Side-chain substitutions in a minibinder against a Spiribacter DUF4325 protein

The target is a DUF4325 domain-containing protein from Spiribacter, possibly a single domain of it.

Target sequence: MTSAIKPEGSDLASRATGAALRESIEQSARDDGLATVDLSGVQTLAESFADEAFGVLALRHGVDWVVEHVEFHGASEAVLTTIARVIDRRYPVEVA

Starting binder sequence: MKYSKEEARAQFIYRLLILVSFARRQKEKGKDPEFVEAALAFEEDVENGDLKDLDFEKLEKAADTIEDPKKRKILKKVIKKLRELRDRILQ

This is the structural model for those sequences.
Amino acid sequence: MTSAIKPEGSDLASRATGAALRESIEQSARDDGLATVDLSGVQTLAESFADEAFGVLALRHGVDWVVEHVEFHGASEAVLTTIARVIDRRYPVEVA
Amino acid sequence: MKYSKEEARAQFIYRLLILVSFARRQKEKGKDPEFVEAALAFEEDVENGDLKDLDFEKLEKAADTIEDPKKRKILKKVIKKLRELRDRILQ
């Protein structure tokens, strides 16, 4: 049984739909301890969408939280590479 | 859940990038140098294309040296998953 979150459409491009996905992820993590995101059928993932959906998660909760609480299913290598890139951009740079 | 080989490769690359991102940030902070060295060497080995000879044992031992216990636990889970995905890719 999966409670997977499946964003609509094969071309995910807007920040508004990215923010909606982020909110669904946060809710599922609160409710179930894990959010499963079904990205099967996604052809393109704009960096603006990815940053709003996943980069902001890393900023808000930390990259550790994203690794622990978010899983992706059905995603292409290109899509997952984009996701990893937006997460990496949200690591804080510390200056001693 | 079992992945196709194509999805296992995608999932492997994702986790590799997460691992390397952490290692590079720790390098910038001057922290966890044994893990940093092992992770960056592991990335280089993957880029050279020889998945059969990846030294997961060395990487796992290096992860034990991560000071932050929460990060240590999470990175050890990431490494375990990388091994499982490598095995799936090679089946």

All structures and binding outcomes described here are computed rather than measured.

Compared with the starting binder, the first parent, the Lys29Tyr mutant is predicted to bind about equally well. In the binder's first helix, Lys29 forms a salt bridge with target Glu94. Tyrosine gives up the charge but still lies against Glu94, so the salt bridge appears dispensable. The parent is kept.

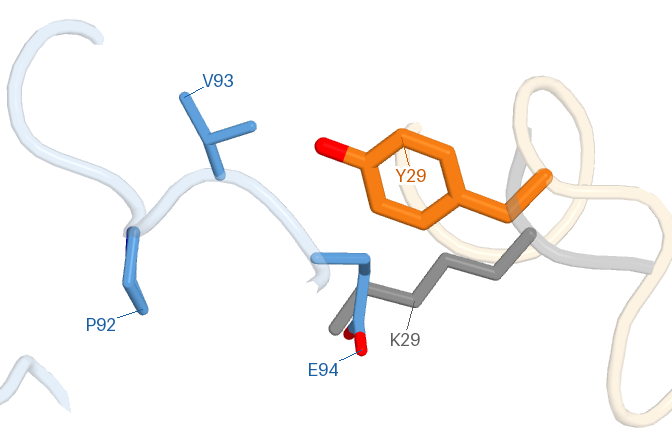
Lys29Tyr near target Pro92, Val93 and Glu94, with the old side chain gray, the new one orange and target residues blue. In every panel, a dashed line is a polar contact in that particular model; the discussion ignores those that don't recur across predictions.

If Tyr14Phe, Asp64Glu and Arg88Glu are introduced together, the binder is expected to become a far looser partner. Tyr14, also in the first helix, rests on target Phe72, Leu80 and Ala84. Phenylalanine trades Ala84 for Ile83 and Ile87, and the binder shifts, losing contacts with target Gly74 and Glu77. Binder positions 64 and 88 make no steady contact before or after. The missing hydroxyl is therefore a plausible cause, although it is not tested alone.

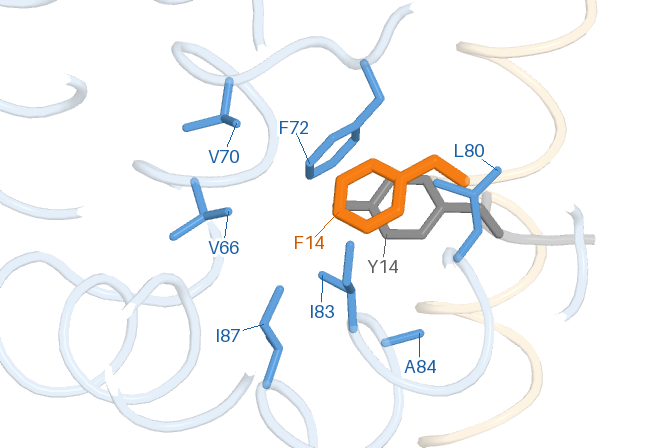
Tyr14Phe among target Phe72, Leu80, Ile83, Ala84 and Ile87.

Arg25His would probably improve binding. Binder Arg25 packs against target Tyr91 and holds Asp88 by a salt bridge and a hydrogen bond to its backbone. Histidine keeps the packing and the backbone bond, and replaces the salt bridge with another hydrogen bond. A compact polar ring may make these contacts at less cost in flexibility. This mutant becomes the parent.

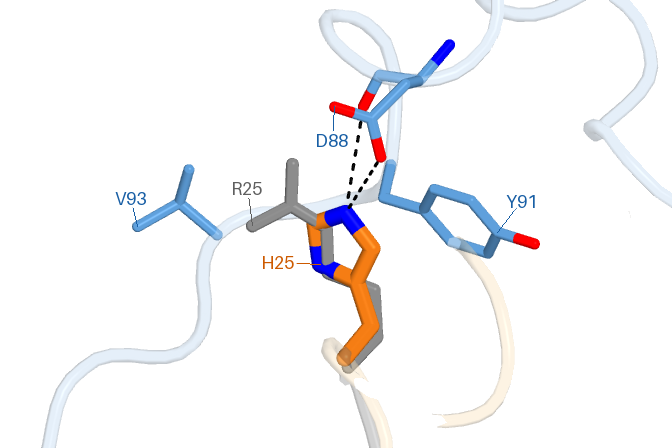
Arg25His beside target Asp88, Tyr91 and Val93.

The predicted outcome of His25Tyr is essentially no change. Tyrosine loses both hydrogen bonds to target Asp88 but adds Pro92 to the existing contact with Tyr91. Broader ring packing may compensate for the lost bonds. His25 stays.

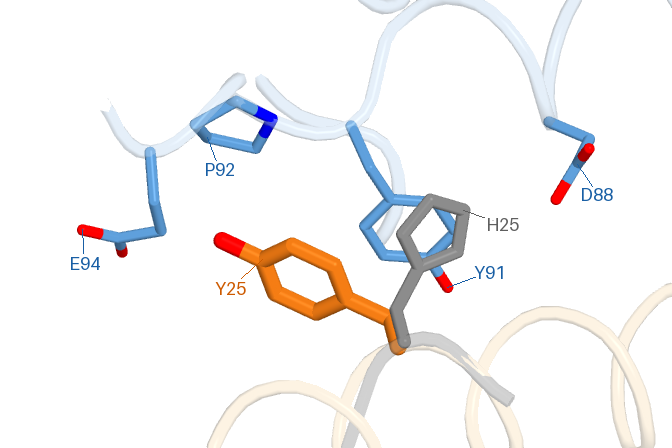
His25Tyr near target Asp88, Tyr91, Pro92 and Glu94.

Ile18Leu leaves modelled binding about where it is. Binder Ile18 touches target Val67 and Ile87, whereas leucine reaches only Ile87; meanwhile binder Tyr14 picks up target Ile83. This hydrophobic patch seems to accept either isomer, and the parent is unchanged.

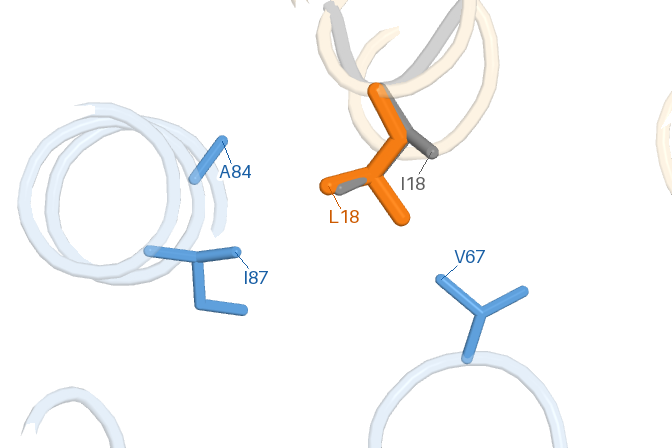
Ile18Leu beside target Val67, Ala84 and Ile87.

Against the parent, the mutant combining Tyr14Trp, Ile18Val and Ser21Ala ranks far lower in predicted binding. Tryptophan leaves target Ala84 and reaches Val66 and Val67, while valine exchanges Val67 and Ile87 for Ala84. Alanine cannot make the hydrogen bond from Ser21 to target Asp88. The binder moves and again loses Gly74 and Glu77 on the target. Altered packing and the missing bond may both contribute.

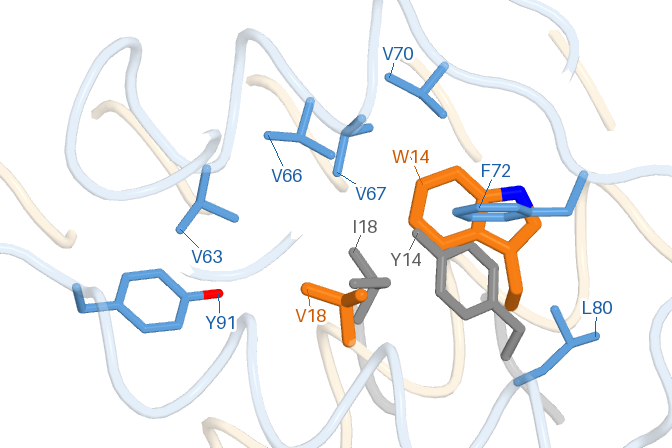
Tyr14Trp and Ile18Val near target Val63, Val66, Val67, Phe72 and Leu80.

With Leu17Tyr, the target is expected to find the binder a looser partner. Binder Leu17 sits on Thr81 and Ala84 of a target helix. Tyrosine leaves Thr81 and extends along that helix to Arg85 and Asp88. Its wider reach brings no benefit, perhaps because an aliphatic side chain fits these small residues more closely. Leu17 is retained.

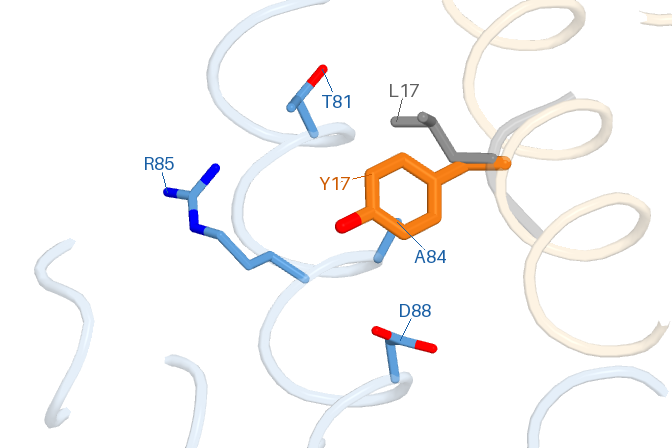
Leu17Tyr along target Thr81, Ala84, Arg85 and Asp88.

Together, Ile18Trp, Ser21Tyr and Phe22Ser would probably compromise binding severely. Tryptophan adds target Val63 to the contacts at position 18, and Ser22 hydrogen-bonds to target Tyr91, which Phe22 only grazes. Tyr21 lies on target Ala84 and Asp88 but lacks the serine's hydrogen bond. The two larger rings may crowd the interface, though their effects cannot be separated from that of Ser22.

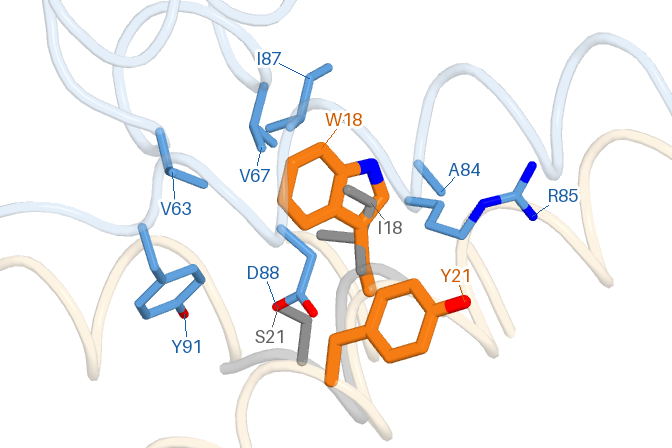
Ile18Trp and Ser21Tyr near target Val67, Ala84, Ile87, Asp88 and Tyr91.

For Ala10Leu, the computed outcome is a large loss. Ala10, early in the binder's first helix, packs against target Glu77. Leucine meets Leu80 instead, and the binder shifts, separating its Tyr14 from target Ala84 and its Leu17 from Thr81. The helix apparently lies too close to the target here to accommodate a longer side chain.

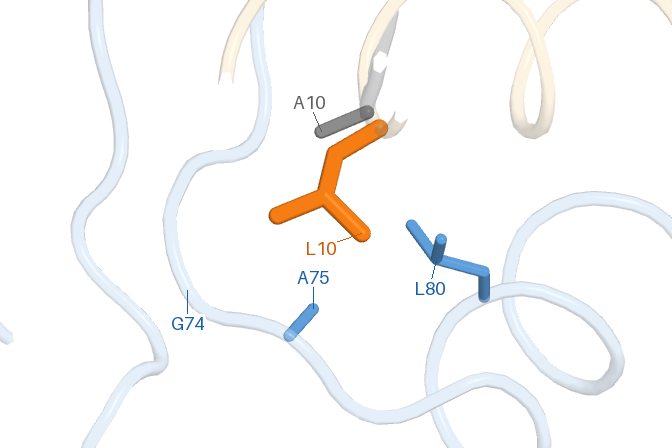
Ala10Leu near target Gly74, Ala75 and Leu80, with the old binder superimposed on the new pose.

Glu7Gln has little effect on predicted binding. Binder Glu7 hydrogen-bonds to the backbone of Gly74 in a target loop. Glutamine rests on Gly74 and bonds to the backbone of Ala75 instead, which suggests that the negative charge is unnecessary. The parent keeps Glu7.

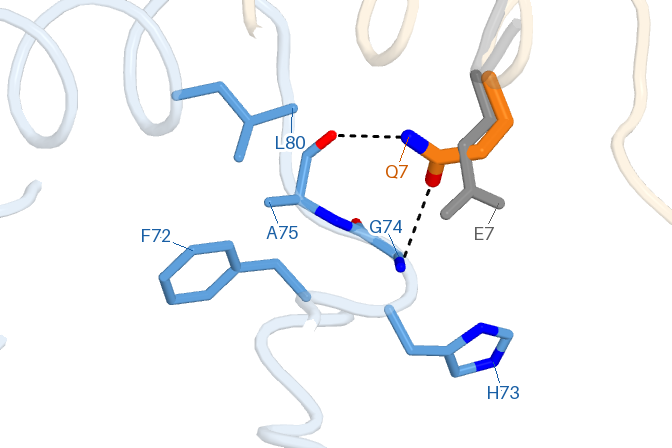
Glu7Gln beside target His73, Gly74 and Ala75.

Relative to the parent, Ala10Met ranks much lower in modelled binding. Methionine leaves target Glu77 for the loop of His73, Gly74 and Ala75. The binder is displaced, its Ile13 losing Glu77 and its Tyr14 losing Ala84. That even a flexible side chain has this effect supports a size limit at position 10, and alanine stays.

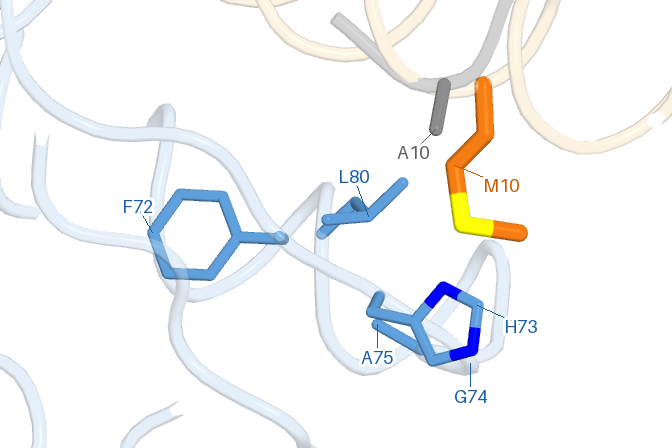
Ala10Met near target His73, Gly74 and Ala75, with the old binder superimposed on the new pose.

If Glu7Met is introduced, the binder is predicted to remain much the same partner. Methionine lies against target Gly74 without a hydrogen bond, so simple contact with the loop seems sufficient. The mutation is not carried forward.

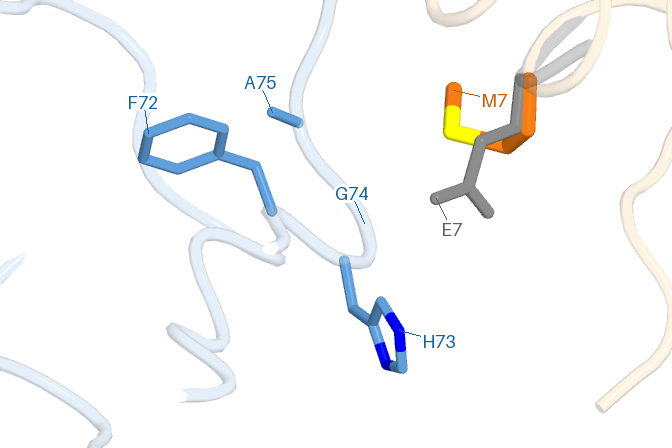
Glu7Met beside target Phe72, His73, Gly74 and Ala75.

Combining Ala10Pro, Leu17Phe and Phe22Leu would probably weaken binding greatly. Proline keeps the contact with target Glu77, and Leu22 packs on target Val63 and Tyr91. Phe17, like tyrosine before it, abandons target Thr81 for Arg85 and Asp88. That change may contribute, as may proline's tendency to distort a helix, but neither is isolated here.

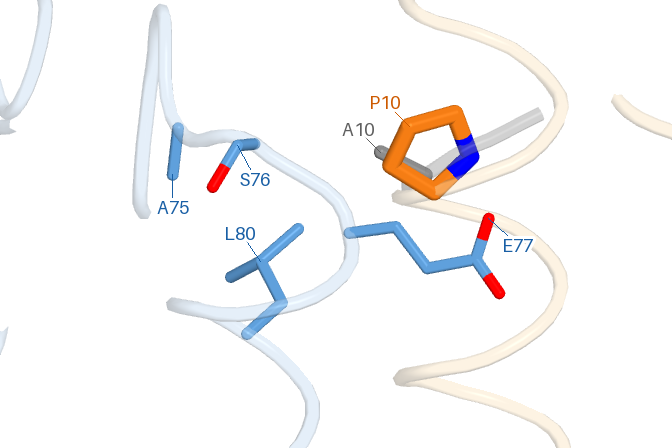
Ala10Pro near target Ala75, Ser76, Glu77 and Leu80.

The computed result of Glu7Lys, Arg9Val and Leu17Arg is a severe loss. No reliable binding arrangement emerges, so the new contacts are unknown. Binder position 7 has tolerated other residues, and Arg9 only brushes target Glu77. Suspicion thus falls on placing a long, charged arginine over target Thr81 and Ala84, although the added positive charge at position 7 could also matter.

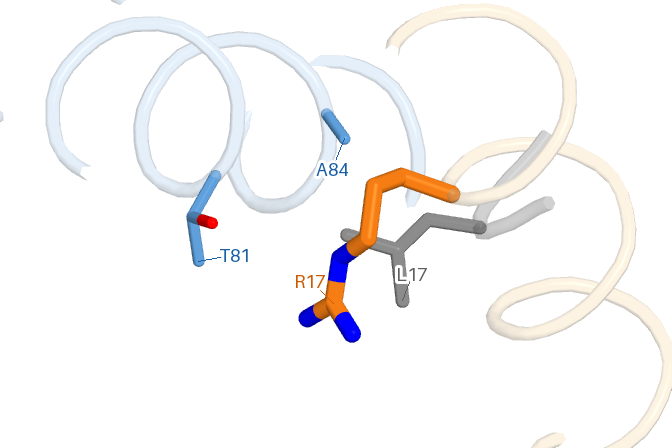
Leu17Arg with target Thr81 and Ala84.

Ile13Met, Tyr14Ser and Leu17Phe together push predicted binding sharply downward. Again the binder cannot be placed with confidence. In the parent, these three residues cover target Phe72, Glu77, Leu80, Thr81 and Ala84. Serine is presumably too small to replace the tyrosine ring, and the other two mutations may compound the damage.

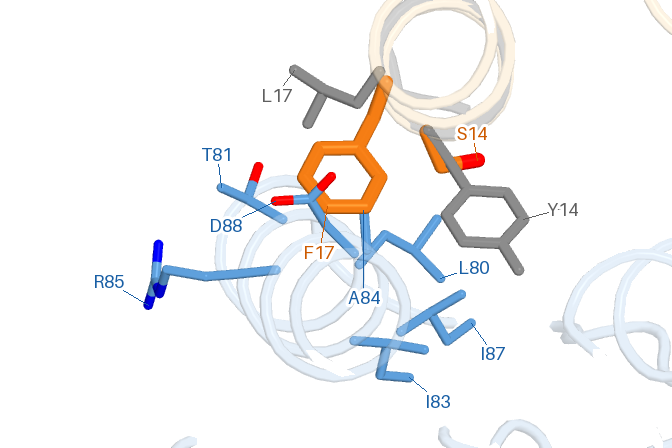
Tyr14Ser and Leu17Phe near target Leu80, Thr81, Ala84 and Ile87, with the mutant superimposed on the parent's pose.

Compared with the parent, which still differs from the start only by Arg25His, the mutant carrying Met1Pro, Ile18Leu and Lys73Arg ranks higher in predicted binding. Neither residue at binder position 1 touches the target steadily, and Leu18 again keeps only target Ile87. Arg73, in the binder's fourth helix, forms a salt bridge with target Glu68, where lysine has no lasting contact. Since Ile18Leu alone is neutral, this bridge is the likeliest explanation, though Lys73Arg is never tested singly. All three mutations pass into the new parent.

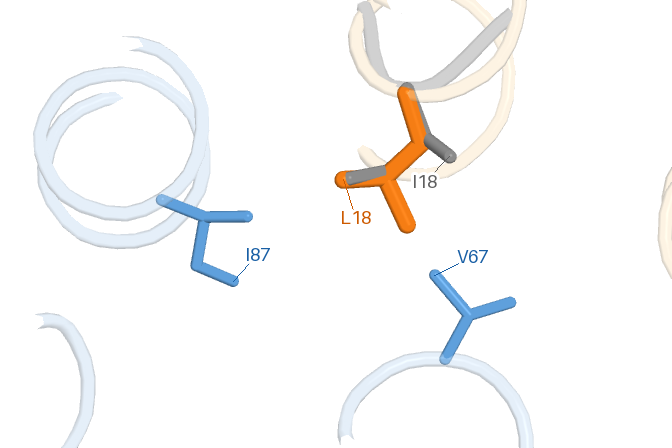
Ile18Leu beside target Val67 and Ile87.

With Glu7Leu, the target is expected to find the binder an essentially unchanged partner. Leucine, like methionine, replaces the hydrogen bond to target Gly74 with packing, which again appears to serve equally well. Glu7 remains.

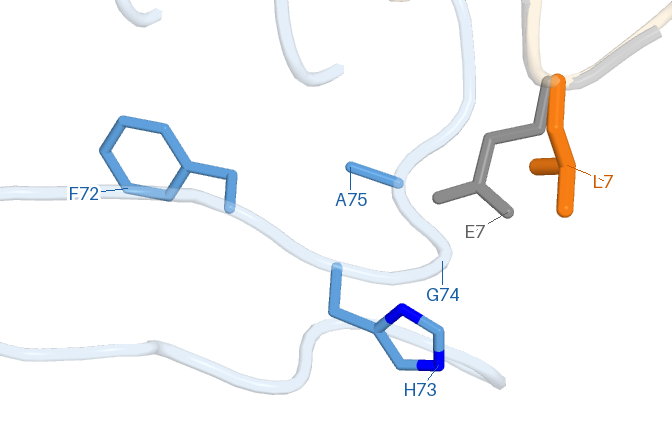
Glu7Leu beside target Phe72, His73, Gly74 and Ala75.

The best design overall carries Met1Pro, Ile18Leu, Arg25His and Lys73Arg. Its interface is modelled with confidence, and it is predicted to bind better than the starting binder.

Final binder sequence: PKYSKEEARAQFIYRLLLLVSFARHQKEKGKDPEFVEAALAFEEDVENGDLKDLDFEKLEKAADTIEDPKKRRILKKVIKKLRELRDRILQ

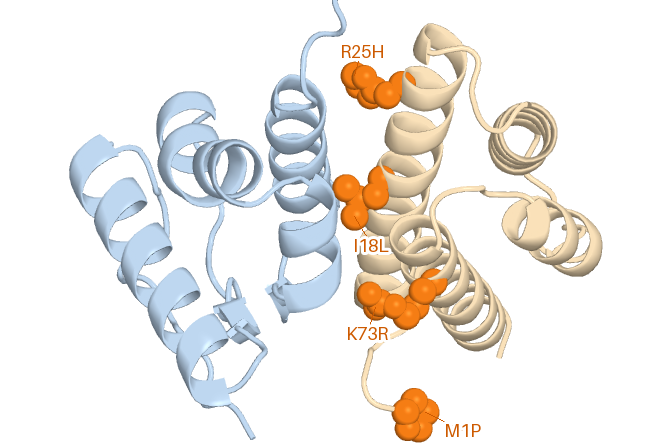
The final complex, with the target pale blue, the binder pale orange and the side chains that differ from the start as orange spheres.

The predictions favor a binder whose first helix fits closely along the target from Glu77 to Tyr91. Binder position 10 suits a small residue, alanine, against target Glu77, which Ile13 also touches. Tyr14 covers target Phe72, Leu80, Ile83 and Ala84, and Ser21 hydrogen-bonds to Asp88; both are best preserved, though they are only ever replaced in combination with other mutations. Position 17 favors leucine over target Thr81 and Ala84, and position 18 accepts leucine or isoleucine against Ile87. At position 25, a histidine or tyrosine ring beside target Tyr91 appears preferable to arginine.

At the edges, binder positions 7 and 29 tolerate uncharged substitutes, while Lys71 and Arg73 in the fourth helix pair with target Asp64 and Glu68, making positive charge a reasonable choice there. The changes the predictions most clearly disfavor are long side chains at position 10, an aromatic ring at 17, and remodelling several central residues of the first helix at once.